Designing a minibinder against the bacterial UPF0311 protein D6760_02620

The target, D6760_02620, has this sequence: MSVLRVPEGPPHLVPLFEMSVDLAAPEIIGPVPEGVRMNLYVTGGWFRGERISGKVLPVGGDWLTLRADGVGQLDVRATVETDDGALVYTWYSGLLYLGEEQRRALERGEMPGGPFRLVTAPMYRTADSRYAWLNQVMAVGRGWSDGSTVEYRVFAVDPAGD

The starting binder has 74 residues in three helices: MRVSKDEIYRLIQRAAREARKELDPDGAFLFALFAFALFFSAMKNSSDEISEEEYRRAERKLDRGFDYYARASR

Computed backbone of the complex, before any changes:
């Protein structure tokens, strides 16, 4: 039996930027067959990295579903603007995790404490030649939220494996 | 008139306890989640209290959500 030729070990991750996103009060759609549906609209924010920095535009949001298994399914579209005026579209899926203590609190009818932890897989598109390298990036994000803001650290997955 | 954060938490706790008695476990969990999300949204625009109107609106939505999960379990 042959072994895989893809290298062992985790993919190499390269820091892209850190980010903070401000959210409006959630729009609670309510109970639906797949769980609790809500929309969290973006009101602003910033991002900062070695190759790209700027602000989060007050557009877009997260069309979020919270499931019975304690996982939230993210569905996000947003726009950022770099310090030198480029527009970058981003979209992603991701998962929000209710921790064991948060789940127990809800089961007892108590307010769950934060932070709520997220993992995301963002992609990017821009027409600006200064940032067109982003069109070729697959990324992962690690996030924390309290419901009013979301903080992310975002990493590119390096296909070269150096 | 305004409704305090403590009164809101007591309402949520009572509703969650009732849901645990009357709904299946998944429905009760989702109802509790819905209840906290609903009042979090209402309270985000107020610091420690909400208006009586906002409270009654959220309470009506809570009652409708309970009915939804009650019917879904039948």
């Amino acid at each position: 039996m042959s072994v895989l030729r893809v290298p062992e070990g985790p993919p190499h991750l390269v820091p892209l930027f850190e980010m903070s996103v401000d959210l409006a009060a959630p729009e609670i759609i309510g109970p639906v067959p797949e769980g609790v549906r809500m929309n969290l609209y973006v009101t602003g924010g910033w991002f900062r990295g070695e190759r790209i920095s700027g602000k989060v535009l007050p557009v877009g949001g997260d069309w979020l579903t919270l499931r019975a298994d304690g996982v939230g399914q993210l569905d996000v579209r947003a726009t950022v603007e770099t310090d030198d005026g480029a527009l970058v579209y981003t979209w992603y899926s991701g998962l929000l995790y209710l921790g064991e203590e948060q789940r127990r609190a809800l089961e007892r009818g108590e307010m769950p404490g934060g932070p709520f932890r997220l993992v995301t897989a963002p992609m990017y598109r821009t027409a600006d030649s200064r940032y067109a390298w982003l069109n070729q990036v697959m990324a992962v994000g690690r996030g924390w939220s309290d419901g009013s803001t979301v903080e992310y650290r975002v990493f590119a997955v390096d296909p070269a494996g150096d | 008139m305004r409704v305090s954060k403590d009164e809101i938490y007591r309402l949520i706790q009572r509703a969650a306890r009732e849901a645990r008695k009357e709904l299946d476990p998944d429905g009760a969990f989702l109802f509790a989640l819905f209840a906290f999300a609903l009042f979090f949204s209402a309270m985000k625009n107020s610091s420690d209290e909400i208006s009586e109107e906002e409270y009654r609106r959220a309470e009506r939505k809570l009652d409708r959500g309970f009915d939804y999960y009650a019917r879904a379990s039948r």

The site spans the target's exposed stretch from Leu23 to Val32, a largely nonpolar patch around Val36, Leu66 and Ala68, and a helix and loop from Arg103 to Met111. The binder's second helix lies across it. Below, target residues are always labelled as such, and all others are the binder's.

Every structure and outcome here is computed, not measured. Each design is built on the best so far, the incumbent, and its substitutions carry forward only if it ranks higher.

What happens when loop residue Asp48 goes to Gly and third-helix Lys61 to Arg, given that neither has a lasting target contact? The design ranks higher and becomes the incumbent. Arg61 hydrogen-bonds to the backbone of target Ile28 and Ile29, while Gly48 stays uninvolved, so arginine's branched hydrogen-bond donor is the likelier contributor.

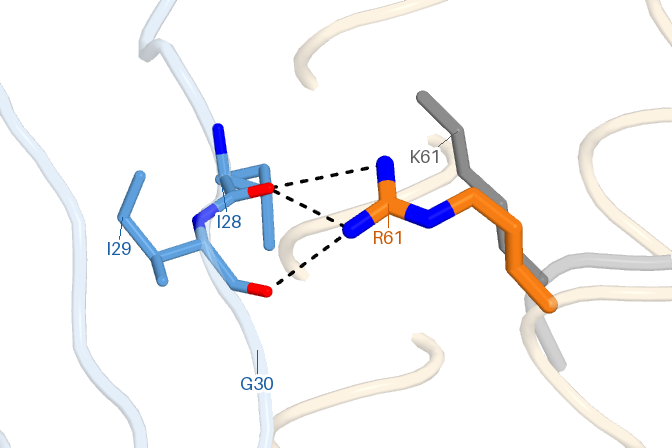
Lys61 to Arg beside target Ile28, Ile29 and Gly30, with the old side chain gray, the new one orange and target residues blue. In every panel, a dashed line is a polar contact in that particular model; only those that persist from model to model count as bonds in the text.

In the second helix, Asp26 rests on target Ala68, while Ser41 touches target Ile28 and hydrogen-bonds to the backbone of target Pro26. How do Asp26 to Val and Ser41 to Tyr fare? The modelled interface deteriorates sharply. Val26 only grazes target Ala68, and Tyr41 moves to target Ala25 without the hydrogen bond. The ring probably cannot fit where serine does.

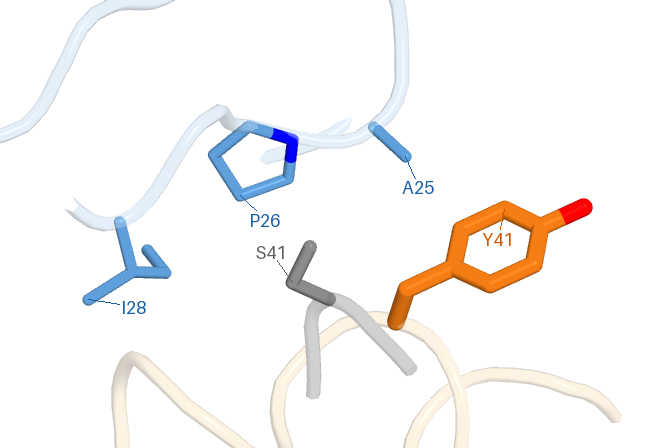
Ser41 to Tyr beside target Ala25, Pro26 and Ile28.

Phe29 contacts target Ala68, Gly70, Arg103, Leu106 and Glu107; Leu30 meets target Gly35, Val36, Arg67 and Ala68; and third-helix Tyr69 touches target Pro31. What of Phe29 to Met, Leu30 to Met and Tyr69 to Phe? This design ranks lower. Positions 30 and 69 keep their partners, but Met29 retains only target Leu106 and Glu107, suggesting that a broad ring fills this space better than a flexible chain.

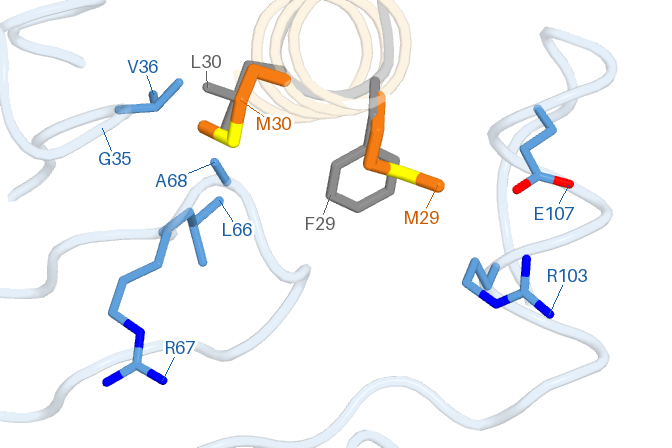
Phe29 to Met and Leu30 to Met among target Val36, Ala68, Arg103 and Glu107.

What follows from Leu33 to Val, against target Leu66 and Leu106, with Arg74 to Gln at the unengaged tail? The modelled interface improves, and both substitutions stay. Val33 touches target Val36 and Leu66, Phe29 gains target Leu66 and Leu98, and Ala37 reaches target Met38. A shorter side chain may let its neighbours settle closer.

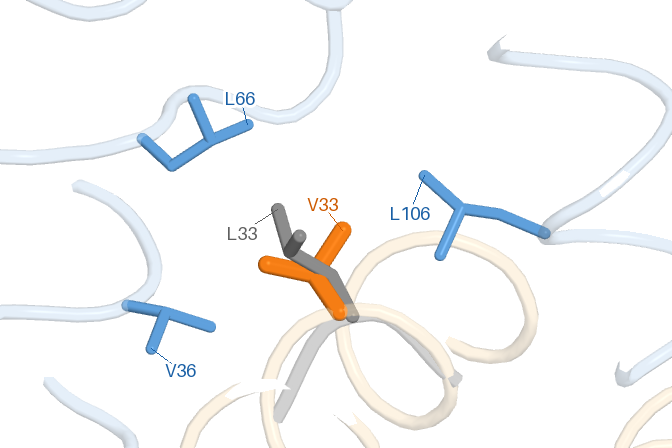
Leu33 to Val beside target Val36, Leu66 and Leu106.

Phe29 now sits among target Leu66, Ala68, Gly70, Leu98 and Arg103, with Asp26 still on target Ala68. What do Asp26 to Asn and Phe29 to Arg bring? The result ranks far lower. Asn26 keeps its contact, and Arg29 forms a hydrogen bond to the backbone of target Ala68 and a salt bridge with target Glu107. These polar links apparently cannot replace the ring's nonpolar packing.

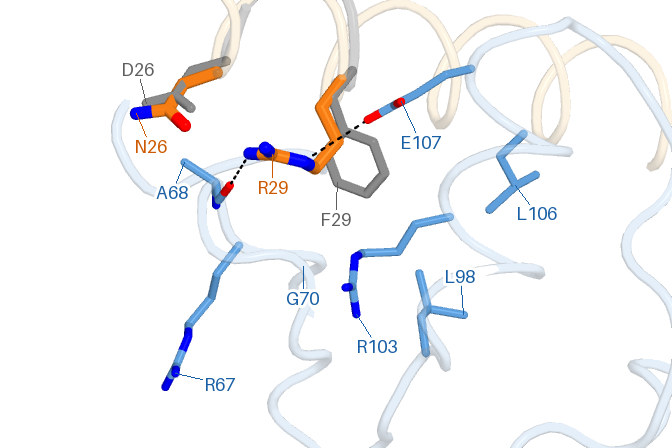
Phe29 to Arg and Asp26 to Asn near target Ala68, Leu98 and Glu107.

Further along, Phe34 covers target Ile28, Gly30, Pro31 and Val36; Ala37 meets target Ile28 and Met38; and Phe40 lies on target Pro26 and Gly147. How about Phe34 to Arg, Ala37 to Trp and Phe40 to His? The design ranks far lower, and the binder cannot be placed reliably. With no contacts to read, added charge and crowding on a nonpolar surface are only plausible causes.

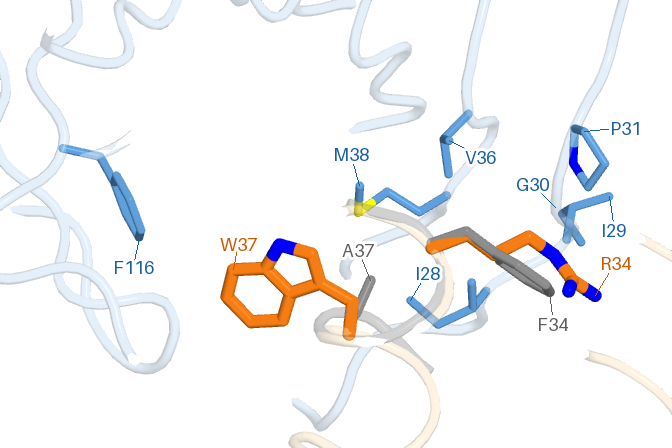
Phe34 to Arg and Ala37 to Trp with target Ile28, Pro31, Val36 and Met38.

In the first helix, Tyr9 touches target Met111 and Arg20 hydrogen-bonds to the backbone of target Glu107. What if Tyr9 goes to Trp, Arg20 to Phe, and Arg61, bonded to target Ile28 and Ile29, to Trp? The modelled interface deteriorates greatly. All three rings keep the old partners, but both arginines' backbone hydrogen bonds vanish, which probably explains the cost.

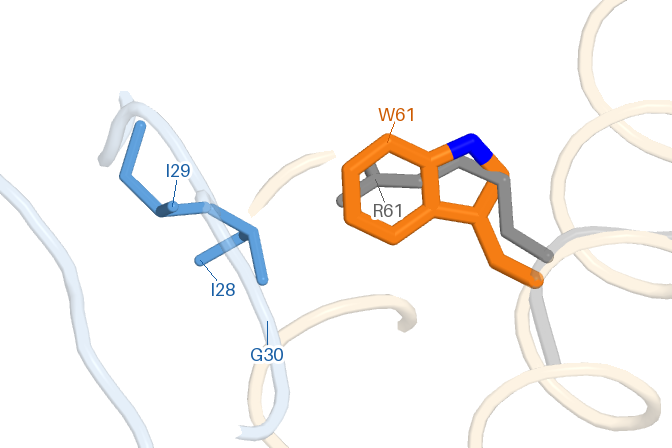
Arg61 to Trp beside target Ile28, Ile29 and Gly30.

Ala37 sits against target Ile28 and Met38, while Leu38 just brushes target Ile28. Where do Ala37 to Ser and Leu38 to Ala leave the design? It ranks far lower. Ser37 loses target Met38, and Ala38 remains marginal. These local changes hardly explain so large a drop, though a hydroxyl may suit the nonpolar surface poorly.

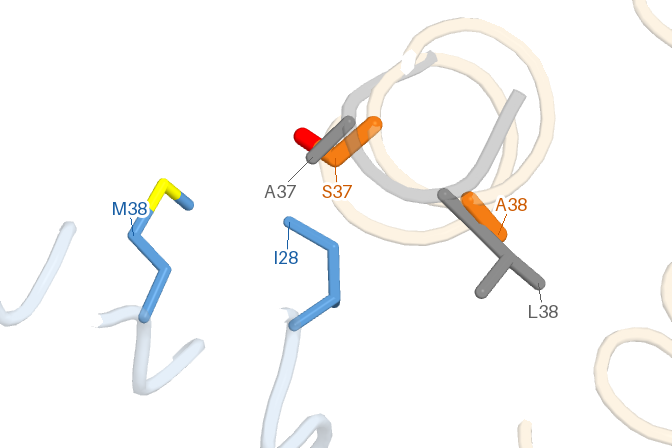
Ala37 to Ser and Leu38 to Ala near target Ile28 and Met38.

Glu7 has no regular partner, Leu30 touches target Gly35, Val36, Arg67 and Ala68, and Ser41 bonds to target Pro26. What comes of Glu7 to Arg, Leu30 to Asn and Ser41 to Arg? The modelled interface deteriorates steeply. Arg7 stays free, Asn30 hydrogen-bonds to the target backbone at Ala68, and Arg41 does so at target Leu23 and Ala24. The new bonds seem not to repay the loss of leucine's packing and serine's close fit.

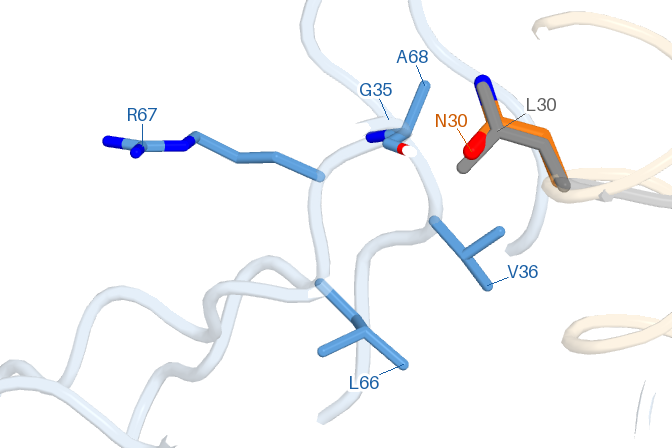
Leu30 to Asn beside target Gly35, Val36, Arg67 and Ala68.

Ile12 skims target Gly109, and Tyr69 leans on target Pro31. How do Ile12 to Thr and Tyr69 to Val compare? The design ranks about level, so the incumbent stays. Thr12 gains a hydrogen bond to the backbone of target Gly109, while contacts elsewhere come and go. Val69 still reaches target Pro31, suggesting that this contact needs no ring.

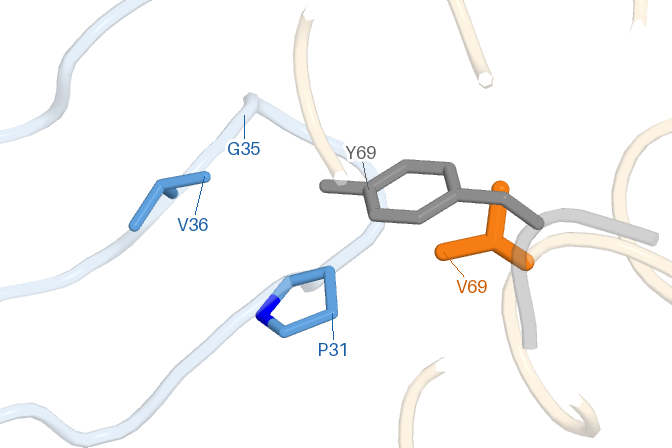
Tyr69 to Val near target Pro31, Gly35 and Val36.

Ala16 lightly touches target Leu106 through Gly109, Lys44 lies on target Ala24 and Ala25, and Tyr69 remains on target Pro31. What is the effect of Ala16 to Val, Lys44 to Met and Tyr69 to Leu? This design ranks higher and takes over as incumbent. Val16 settles on target Gly109, Met44 adds target Ser148, and Leu69 keeps its partner. Better nonpolar packing at the edges may be responsible, though no single substitution can be credited.

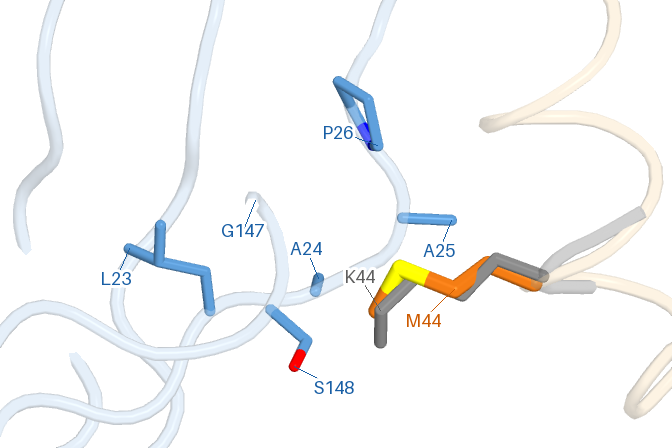
Lys44 to Met beside target Ala24, Ala25 and Ser148.

What if Ser41, bonded to target Pro26, goes to Arg, along with Glu49 to Ser and Ala70 to Arg, both off the interface? The modelled interface deteriorates. Positions 49 and 70 remain uninvolved, Arg41 touches only target Ala25, and Met44 loses target Ala25 and Ser148. Like tyrosine, arginine seems too large for serine's place.

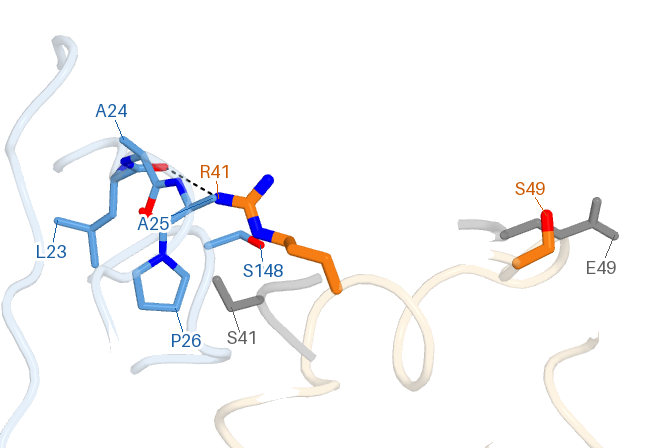
Ser41 to Arg and Glu49 to Ser, with the old binder laid onto the new pose, near target Ala25, Pro26 and Ser148.

Val33 contacts target Val36 and Leu66, Leu38 grazes target Ile28, and Arg61 bonds to target Ile28 and Ile29. How does a design with Val33 to Pro, Leu38 to Phe and Arg61 to Met rank? Far lower. Pro33 meets target Leu66 and Leu106 and Phe38 presses on target Ile28, but positions 61 and 41 both lose their hydrogen bonds. Methionine's side chain cannot donate one, and proline may distort the helix.

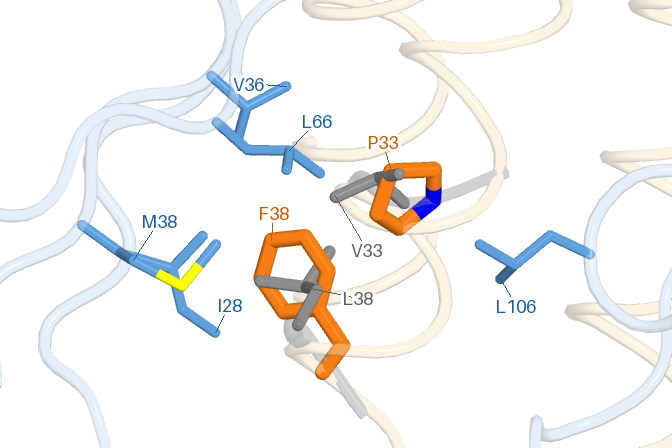
Val33 to Pro and Leu38 to Phe near target Ile28, Val36, Leu66 and Leu106.

Met44 touches target Ala24, Ala25 and Ser148, Arg61 holds the target backbone, and Gly65 just reaches target Pro31. What about Met44 to Phe, Arg61 to Gln and Gly65 to Glu? The modelled interface deteriorates. Phe44 adds target Pro26 and Glu65 rests on target Pro31, but the shorter Gln61 scarcely reaches target Ile28 and Ile29. The missing hydrogen bonds are again a likely cause.

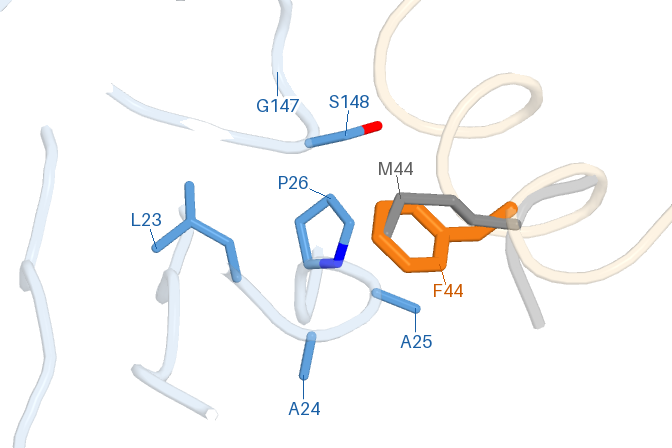
Met44 to Phe beside target Ala24, Ala25, Pro26 and Ser148.

Leu30 now meets target Gly35, Val36 and Ala68, and Ala32 meets target Leu106. What happens with Leu30 to Val and Ala32 to Val? The pair ranks lower. Both valines keep those partners, but Phe29 loses target Leu66 and Tyr9 loses target Met111. Branching close to the backbone may suit these helical positions less well.

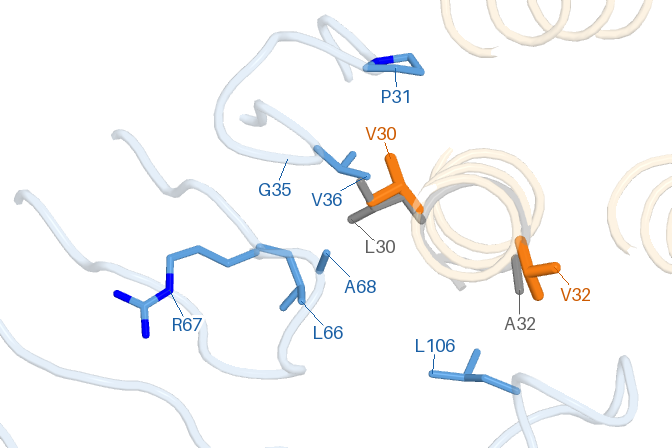
Leu30 to Val and Ala32 to Val near target Gly35, Val36, Ala68 and Leu106.

The binder's Leu23 sits in a loop without a lasting contact, and Asn45 brushes target Ala25. What do Leu23 to Met and Asn45 to Leu do? The ranking is essentially unchanged, and neither is kept. Met23 stays free, while Leu45 makes a firmer contact with target Ala25 that is perhaps too peripheral to matter.

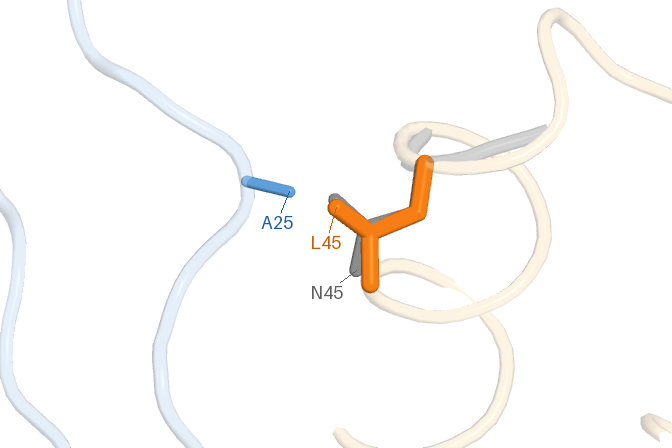
Asn45 to Leu beside target Ala25.

The best design ranks far higher than the start and has a confidently predicted interface. It carries Ala16 to Val, Leu33 to Val, Lys44 to Met, Asp48 to Gly, Lys61 to Arg, Tyr69 to Leu and Arg74 to Gln.

Its sequence is: MRVSKDEIYRLIQRAVREARKELDPDGAFLFAVFAFALFFSAMMNSSGEISEEEYRRAERRLDRGFDYLARASQ

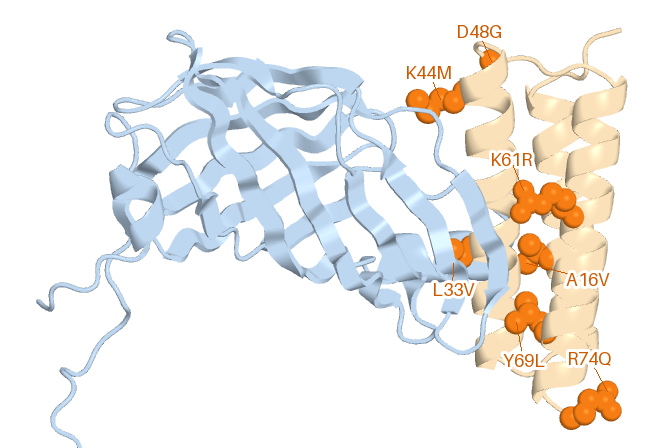
The final complex, with the target pale blue, the binder pale orange and side chains that differ from the start as orange spheres.

The predictions favor a closely fitted, mostly nonpolar second helix, although the substitutions come in groups and each position's role is inferred. Phe29, Leu30 and a compact Val33 cover the patch around target Val36, Leu66 and Ala68, while Phe36 meets target Leu106 and Met111. Aromatic Phe34 and Phe40, with a small Ala37 between them, follow the target from Pro26 to Pro31. Two hydrogen-bond donors hold that stretch's backbone: short Ser41 at target Pro26, and long Arg61 at target Ile28 and Ile29. At the edges, moderate nonpolar side chains suit positions 16, 44 and 69.

The predictions disfavor polar or charged replacements in the nonpolar patch, bulk at position 41, proline within the second helix and loss of Arg61, even when the design gains other contacts in exchange.